# Side-chain replacements in a minibinder against the kinase RsbW

A phenylalanine sits where a loop runs into a helix on the serine/threonine-protein kinase RsbW from Pseudonocardiaceae. Around it lies a largely helical site that mixes nonpolar and charged side chains, and this is the surface a 67-residue minibinder is modelled against. Nothing here is measured in the laboratory: structures and binding effects alike are computed predictions.

Target sequence: MTVSQPDSTSEPAIPPVEVRIAATAVQISVVRAVAADLAMREDFDLDAIADLKLAVDEVCSTLVRLAAPGVVLSCEFRPGAGEITVRAGVLSASETLPRKDSFGWQVLTTLADSVQASVESAQDGFHLVRIELAKRSNSVVGG

Starting binder: MTYDELVKILIKLFNEKSEEFGGYIEQDDDGDFTLDFSGVKDPLERYRVIVEYEMFLYLVDKQRRKL

This is the structural model for those sequences.
């Protein structure tokens, strides 16, 4: 019996883009610029580009507020198939999740198609706080 | 959710002063918004409050155009 094997590599994945900055407010604009560039390359419409840029800015602002002193903010972008997934994280001295009853969280849930946060224990009482969002190109935008 | 309902929720959330925010949004009789951040002294914190206010303005404008 010589049946063909399933091909699990039929479509190559677009490599992720990772940006690492000091977890400070002045560095957030770098991450926002990367988000804009990637959204344009994925042929997002202008509204979806604006939404993603602001959502990424808010993700970074939230994480900077939660960050332990002197840590790095890491932001990974995974573009593909008309969607960009953003996964960002910092080390925090507390295991506090981003507040879901906050203005910042309302910004994220309004602008992104999905958003979720997590906290994992790390070394020596620090915690890895992550926010992940996904944004698809908005094909229903008029104009 | 109506525009007025979203505006009320967003203003409430923004003005709920956590240790992260010091600004205060008001809406006047004409429906226009103002930001009071006179109590925020640190220049970087003032910048962040302004950015968050710009987020607020973006969200309410987006809701107004959504028909």

At the start, the binder's first helix lays L10, L13 and F14 against that phenylalanine, target F103. Its second helix reaches the same ring with F56 and covers target L54, V107 and L111 with M55, Y58 and L59. Each variant is made from, and compared with, the parent sequence, meaning the best design so far.

## R48->L and R65->I

Binder R48, in the second helix, sits near the like charge of target R65, while the binder's own R65 only grazes target D47. Given R48->L and R65->I, the binder is predicted to bind less well.

L48 packs against target S61 and R65, and I65 against target Q106, but binder L10 leaves target F103 and Q106, and binder L59 leaves target L111. These losses may outweigh the relief of charge repulsion, though neither replacement can be singled out.

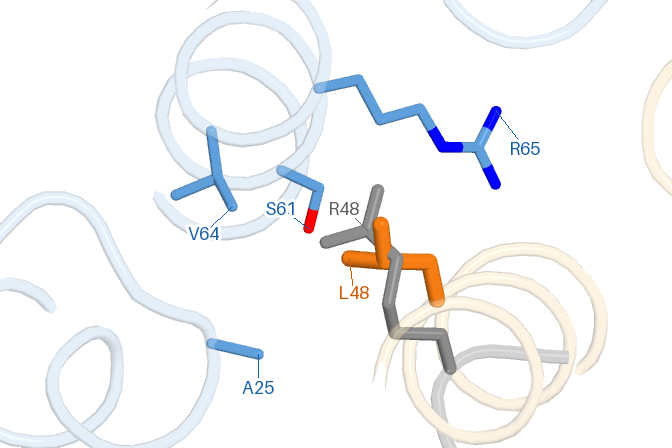
R48->L near target S61, V64 and R65, with the old side chain in gray, the new one in orange and target residues in blue. In every panel, a dashed line is a polar contact in that particular model; some don't hold up in repeat predictions, and the text doesn't count them.

## F56->I and Y58->N

Binder F56 rests on target F103. Binder Y58 covers target A50, L54 and L111 and hydrogen-bonds to D51. Introducing F56->I and Y58->N greatly impairs predicted binding.

I56 still meets target F103, and N58 keeps target D51 and L54, but the pose shifts and binder L13 loses target S102 and F103. Poorer packing around the target's ring is a plausible cause.

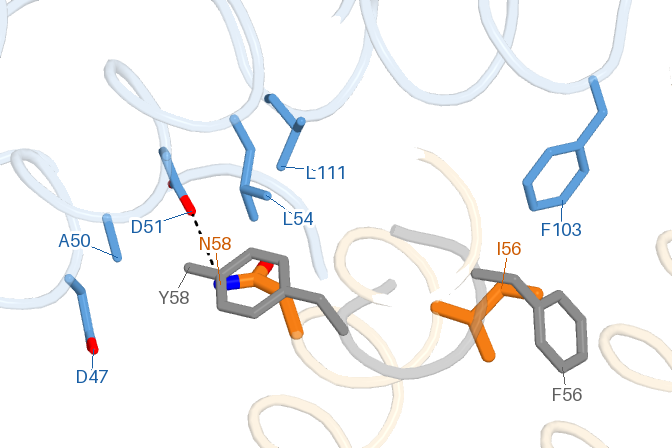
F56->I and Y58->N, with target A50, D51, L54, F103 and L111.

## Q63->F

Binder Q63, late in the second helix, has no consistent target contact at this stage. The Q63->F variant's modelled grip is far looser than before.

No reliable pose emerges, so the contacts offer no explanation. A bulky ring may simply not fit where the slimmer, polar glutamine does.

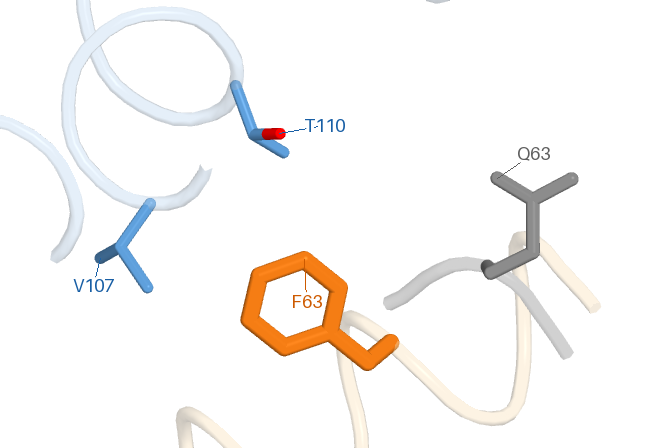
Q63->F beside target V107 and T110.

## E20->R

Binder E20, in the first helix, forms a salt bridge with target R65. E20->R appears inconsequential for predicted binding, and the parent sequence stays.

R20 finds no lasting partner, while binder I9 picks up target Q106 and binder E52 meets target F103. The salt bridge seems dispensable, or else these adjustments make up for it.

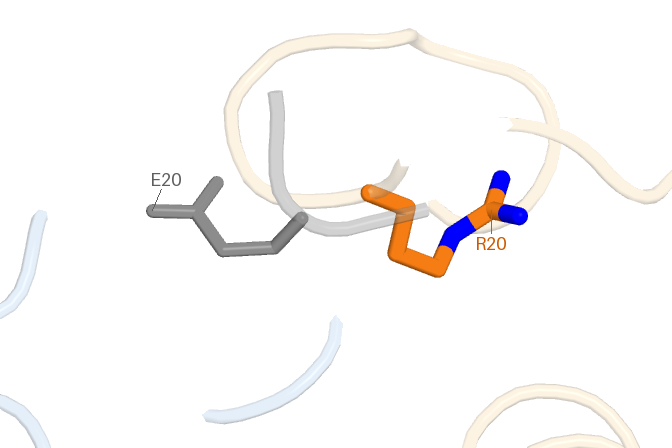
E20->R, with the old binder laid onto the new pose and no target residue close enough to draw.

## Y47->E

Binder Y47, in the second helix, makes no sustained contact with the target. The computed call on Y47->E is favorable, and this variant becomes the parent sequence.

E47 has no steady contact either. However, binder R65 gains a salt bridge with target D47, and binder R48 no longer sits by target R65. The benefit is probably indirect, perhaps because the new acid rebalances charge next to binder R48.

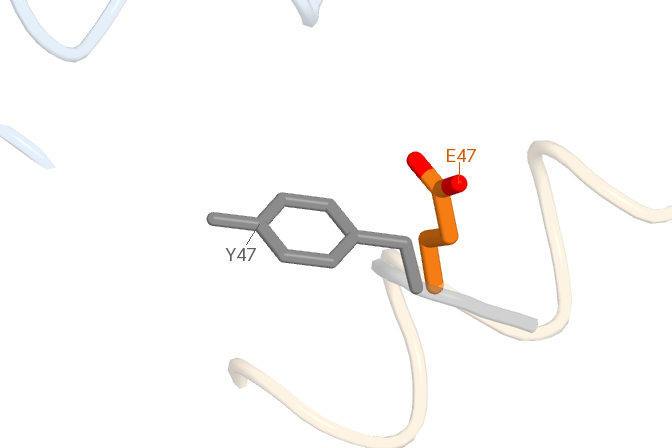
Y47->E, with no target residue close enough to draw.

## E52->P and Y58->N

Binder E52 lies near the like charge of target E58, and binder Y58 still touches target A50, D51, L54 and L111. Versus the parent sequence, E52->P with Y58->N is predicted to bind about equally well, and is not carried forward.

P52 packs against target F103, while N58 has no stable contact. Proline tends to disrupt helices and the pose is different, so the tie says little about either position in the original arrangement.

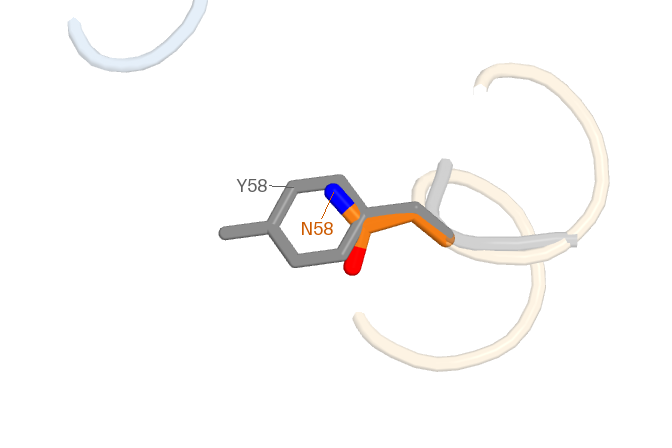
Y58->N, with the old binder laid onto the new pose and no target residue close enough to draw.

## M55->Q

Binder M55, midway along the second helix, packs against target L54, D57, E58 and V107. With M55->Q, the binder is expected to bind worse.

Of those partners Q55 keeps only L54, and binder R48 returns to the vicinity of target R65. Glutamine is about as long as methionine, but its polar amide probably suits this patch less than a nonpolar tip does.

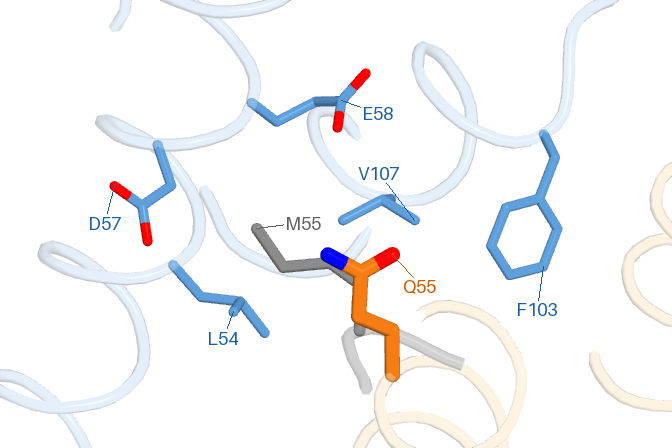
M55->Q among target L54, D57, E58, F103 and V107.

## L10->V and M55->W

Binder L10 touches target F103 and Q106, and binder M55 fills the space by target L54, D57, E58 and V107. Together, L10->V and M55->W severely impair modelled binding.

The complex has no dependable pose. Tryptophan may be too bulky for the methionine's place, or valine may weaken the first helix, and this variant cannot separate the two.

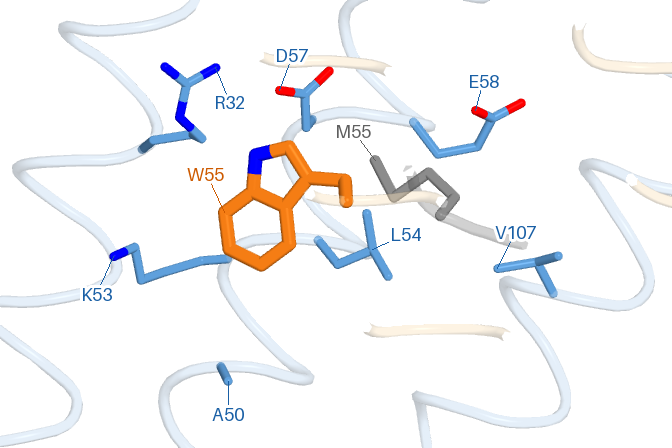
M55->W, with target residues including L54, D57, E58 and V107.

## K17->R and Y58->V

Binder K17, in the first helix, has no regular target partner, whereas binder Y58 spans target A50, D51, L54 and L111. With K17->R and Y58->V, the predicted grip is tighter than before, and both replacements join Y47->E in the parent sequence.

R17 forms a salt bridge with target E58, hydrogen-bonds to S61 and packs against F103. V58 keeps only target L54, while binder M55 and L59 now reach target F103. Binder L10 eases off that ring, and the bridge from binder R65 to target D47 disappears. Arginine's broad, charged head suits an acid beside an aromatic ring, and valine may let the helix settle closer, but the credit belongs to the pair.

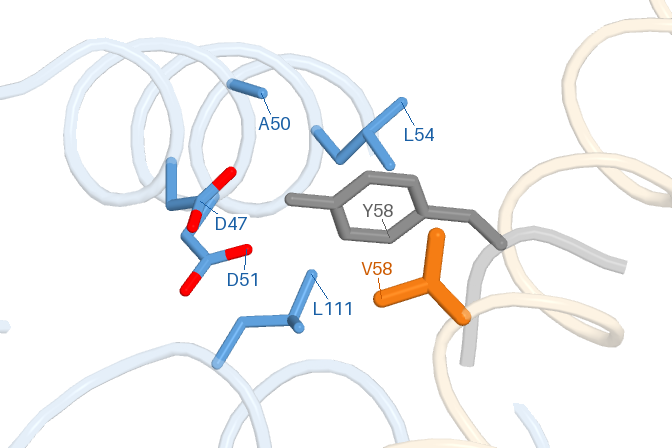
Y58->V beside target A50, D51, L54 and L111.

## R17->Y

Binder R17 now links target E58, S61 and F103. R17->Y appears detrimental to predicted binding.

Y17 merely brushes target F103, with neither the salt bridge nor the hydrogen bond, and binder M55 loses the ring. This suggests that the position benefits from arginine's charge and reach, which an aromatic side chain cannot supply.

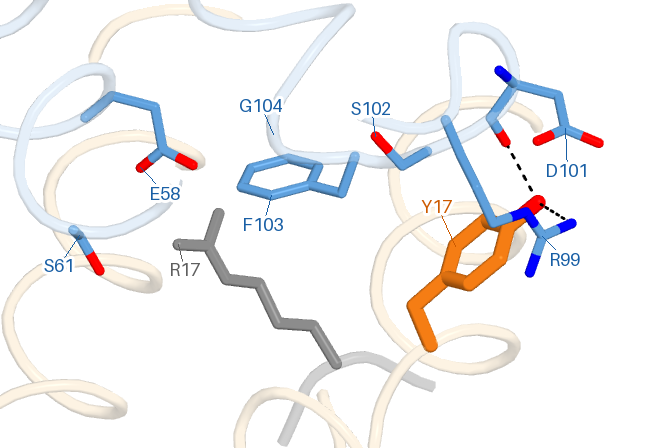
R17->Y, with target residues including E58, S61 and F103.

## M55->Q alongside R17 and V58

In the current parent sequence, binder M55 touches target F103 as well as L54, D57, E58 and V107. The computed verdict on M55->Q in this setting is strongly unfavorable.

Q55 hydrogen-bonds to the backbone of target L54 and still packs against L54, F103 and V107. Yet the hydrogen bonds from binder R17 to target S61 and from binder Q63 to target Q106 vanish. The new bond probably does not repay the cost of burying an amide among nonpolar groups.

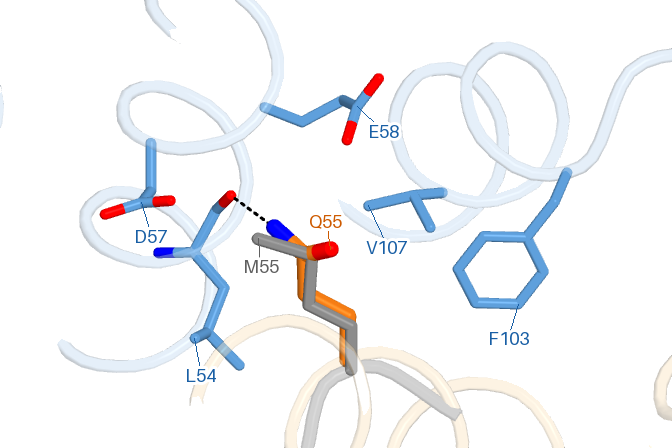
M55->Q in the newer parent sequence, among target L54, D57, E58, F103 and V107.

## M55->S

Binder M55 again starts out against target L54, D57, E58, F103 and V107. Versus the parent sequence, M55->S is predicted to bind worse.

S55 reaches only target V107, and the same hydrogen bonds from binder R17 and Q63 are lost. Serine likely leaves the space underfilled. Its penalty is milder than glutamine's in this parent sequence, perhaps because it buries less polar surface.

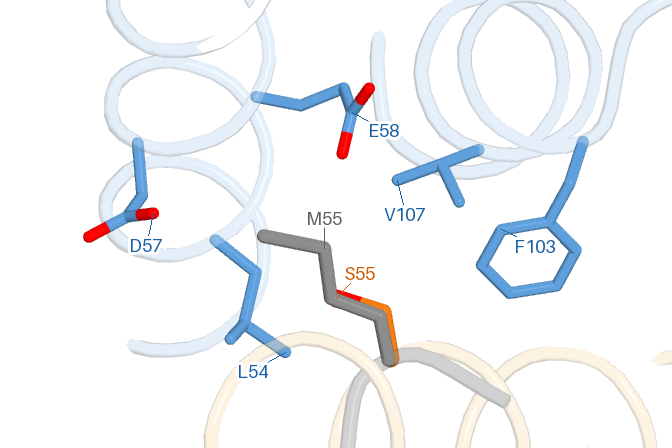
M55->S among target L54, D57, E58, F103 and V107.

## R17->H and K62->E

Binder R17 pairs with target E58, and binder K62 pairs with target D51 while lying against T110 and L111. If given R17->H and K62->E, the binder will likely bind far worse, according to the prediction.

No trustworthy pose is found. Histidine is shorter than arginine and mostly neutral, and glutamate would face an acid, so both salt bridges are presumably at risk.

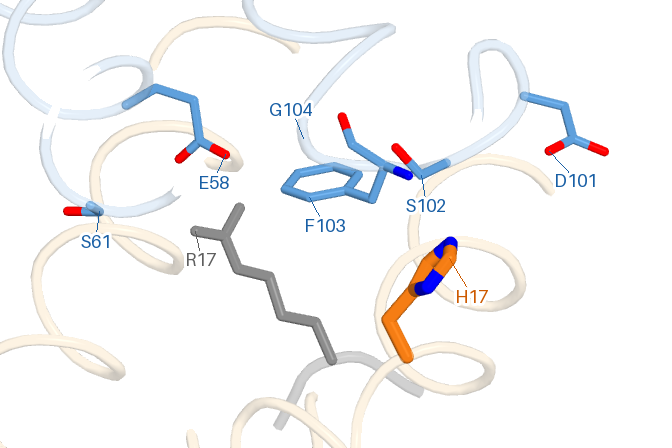
R17->H, with target residues including E58, S61 and F103.

## L10->Y and E20->Q

Binder L10 now makes only glancing contact with target F103, as binder E20 does with target R65. Introducing L10->Y and E20->Q sharply impairs computed binding.

Y10 packs against target Q106, and Q20 has no persistent contact. Binder R17 loses its hydrogen bond to target S61, and binder Q63 its bond to target Q106. The tyrosine may crowd Q106, although its effect is not isolated.

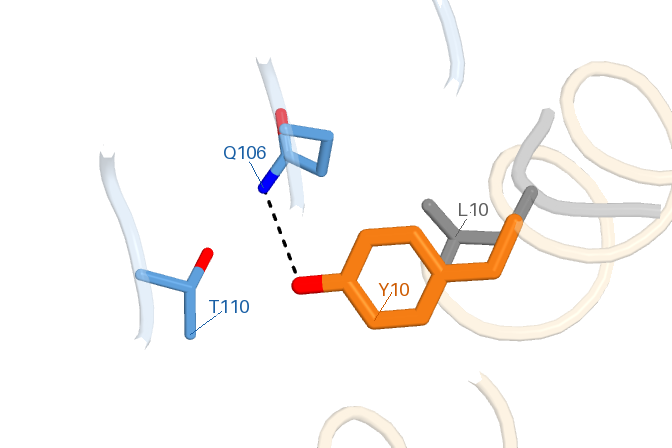
L10->Y beside target Q106 and T110.

## L13->F and R48->K

Binder L13 packs against target F103. Binder R48 now forms a salt bridge with target D57, near the like charge of target R32. The modelled grip with L13->F and R48->K is much looser than before.

There is no credible pose to inspect. Phenylalanine could crowd the target's ring, and lysine, despite keeping the charge, may not reproduce arginine's geometry.

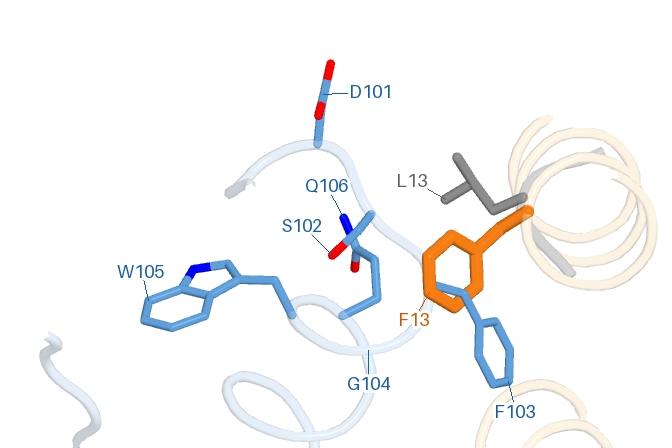
L13->F, with the variant laid onto the earlier design's pose near target S102, F103 and Q106.

## F56->L

Binder F56 lies against target F103. F56->L appears highly detrimental to predicted binding.

L56 still touches the ring, but binder R17 loses its hydrogen bond to target S61, and binder Q63 loses those to target Q106 and T110. Together with the variant carrying F56->I, this suggests that a smaller aliphatic side chain can keep the contact yet fail to seat the binder as phenylalanine does.

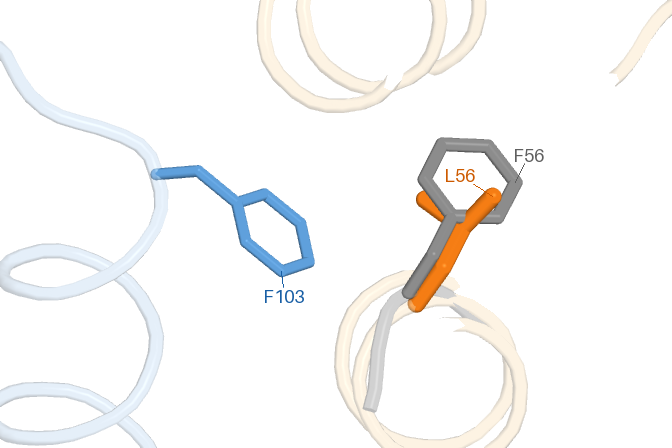
F56->L against target F103.

## L13->Y and R48->I

Binder L13 adjoins target F103, and binder R48 bridges to target D57. For L13->Y with R48->I, the computational call is strongly unfavorable.

The prediction settles on no clear pose. Isoleucine cannot form the salt bridge, and tyrosine may be too large. Both aromatic replacements of binder L13 come with a change at binder R48, so the cause remains open.

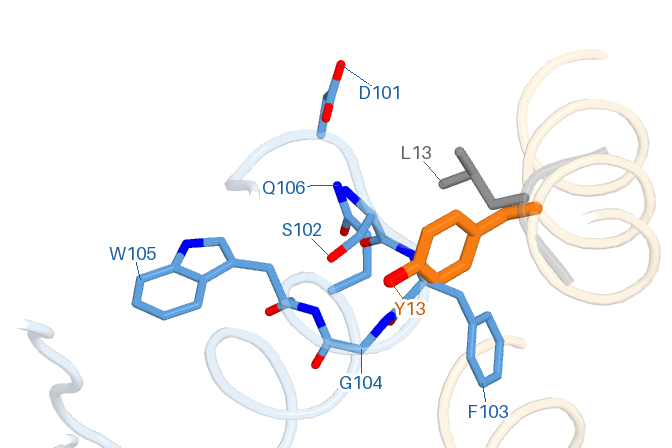
L13->Y, with the variant laid onto the earlier design's pose near target S102, F103 and Q106.

## E20->D and K62->A

Binder E20 just skims target R65, while binder K62 engages target D51, T110 and L111. Versus the parent sequence, E20->D with K62->A is predicted to bind far worse.

D20 holds no contact, A62 scarcely reaches target T110, and binder Q63 loses its hydrogen bonds to target Q106 and T110. Losing lysine's charge and long stem is the likelier cause, since E20->R earlier made little difference, but neither replacement is tested alone.

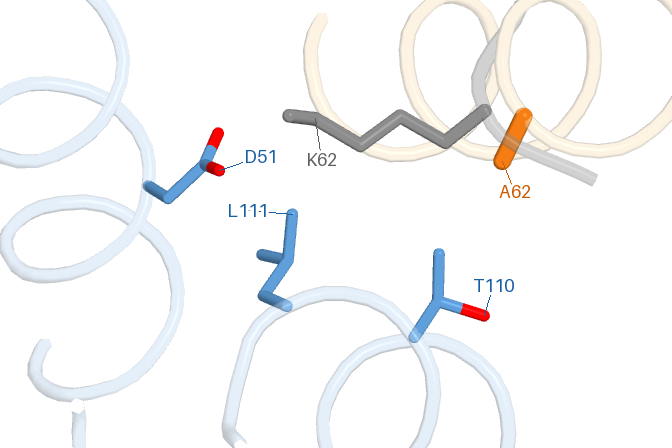
K62->A beside target D51, T110 and L111.

## What the predictions favor against RsbW

The best design carries K17->R, Y47->E and Y58->V. It is predicted to bind far better than the starting binder, and its interface is modelled with confidence.

Final binder: MTYDELVKILIKLFNERSEEFGGYIEQDDDGDFTLDFSGVKDPLERERVIVEYEMFLVLVDKQRRKL

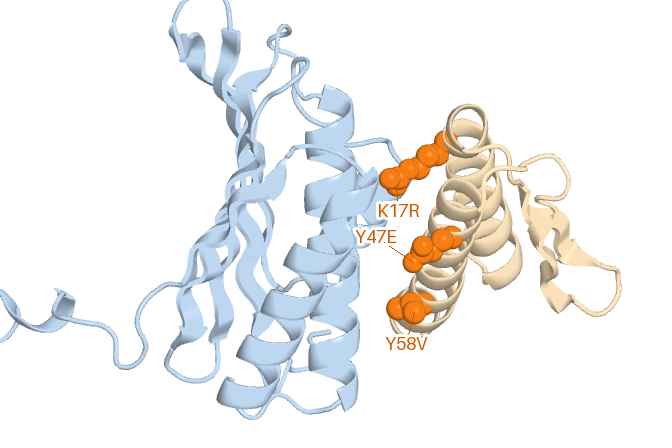
The final complex, with the target in pale blue, the binder in pale orange and the side chains that differ from the start as orange spheres.

The predictions favor enclosing target F103 with binder L13, F14, R17, M55, F56 and L59. The clearest preferences are for phenylalanine at binder position 56, flexible nonpolar methionine at 55, and arginine at 17, where it also reaches target E58 and S61. A small valine at binder position 58 suffices against target L54.

Around this core, the favored design pairs binder K62 with target D51 and binder R48 with target D57, though these positions change only in combination with others. Binder Q63 hydrogen-bonds to target Q106 and T110, and glutamate is preferred to tyrosine at binder position 47 despite making no steady contact.

The predictions argue against polar side chains at binder position 55, smaller aliphatic ones at 56, tyrosine at 17 and phenylalanine at 63. With less certainty, they also discourage aromatic rings at binder positions 10 and 13, tryptophan at 55, and removing the positive charge at 62.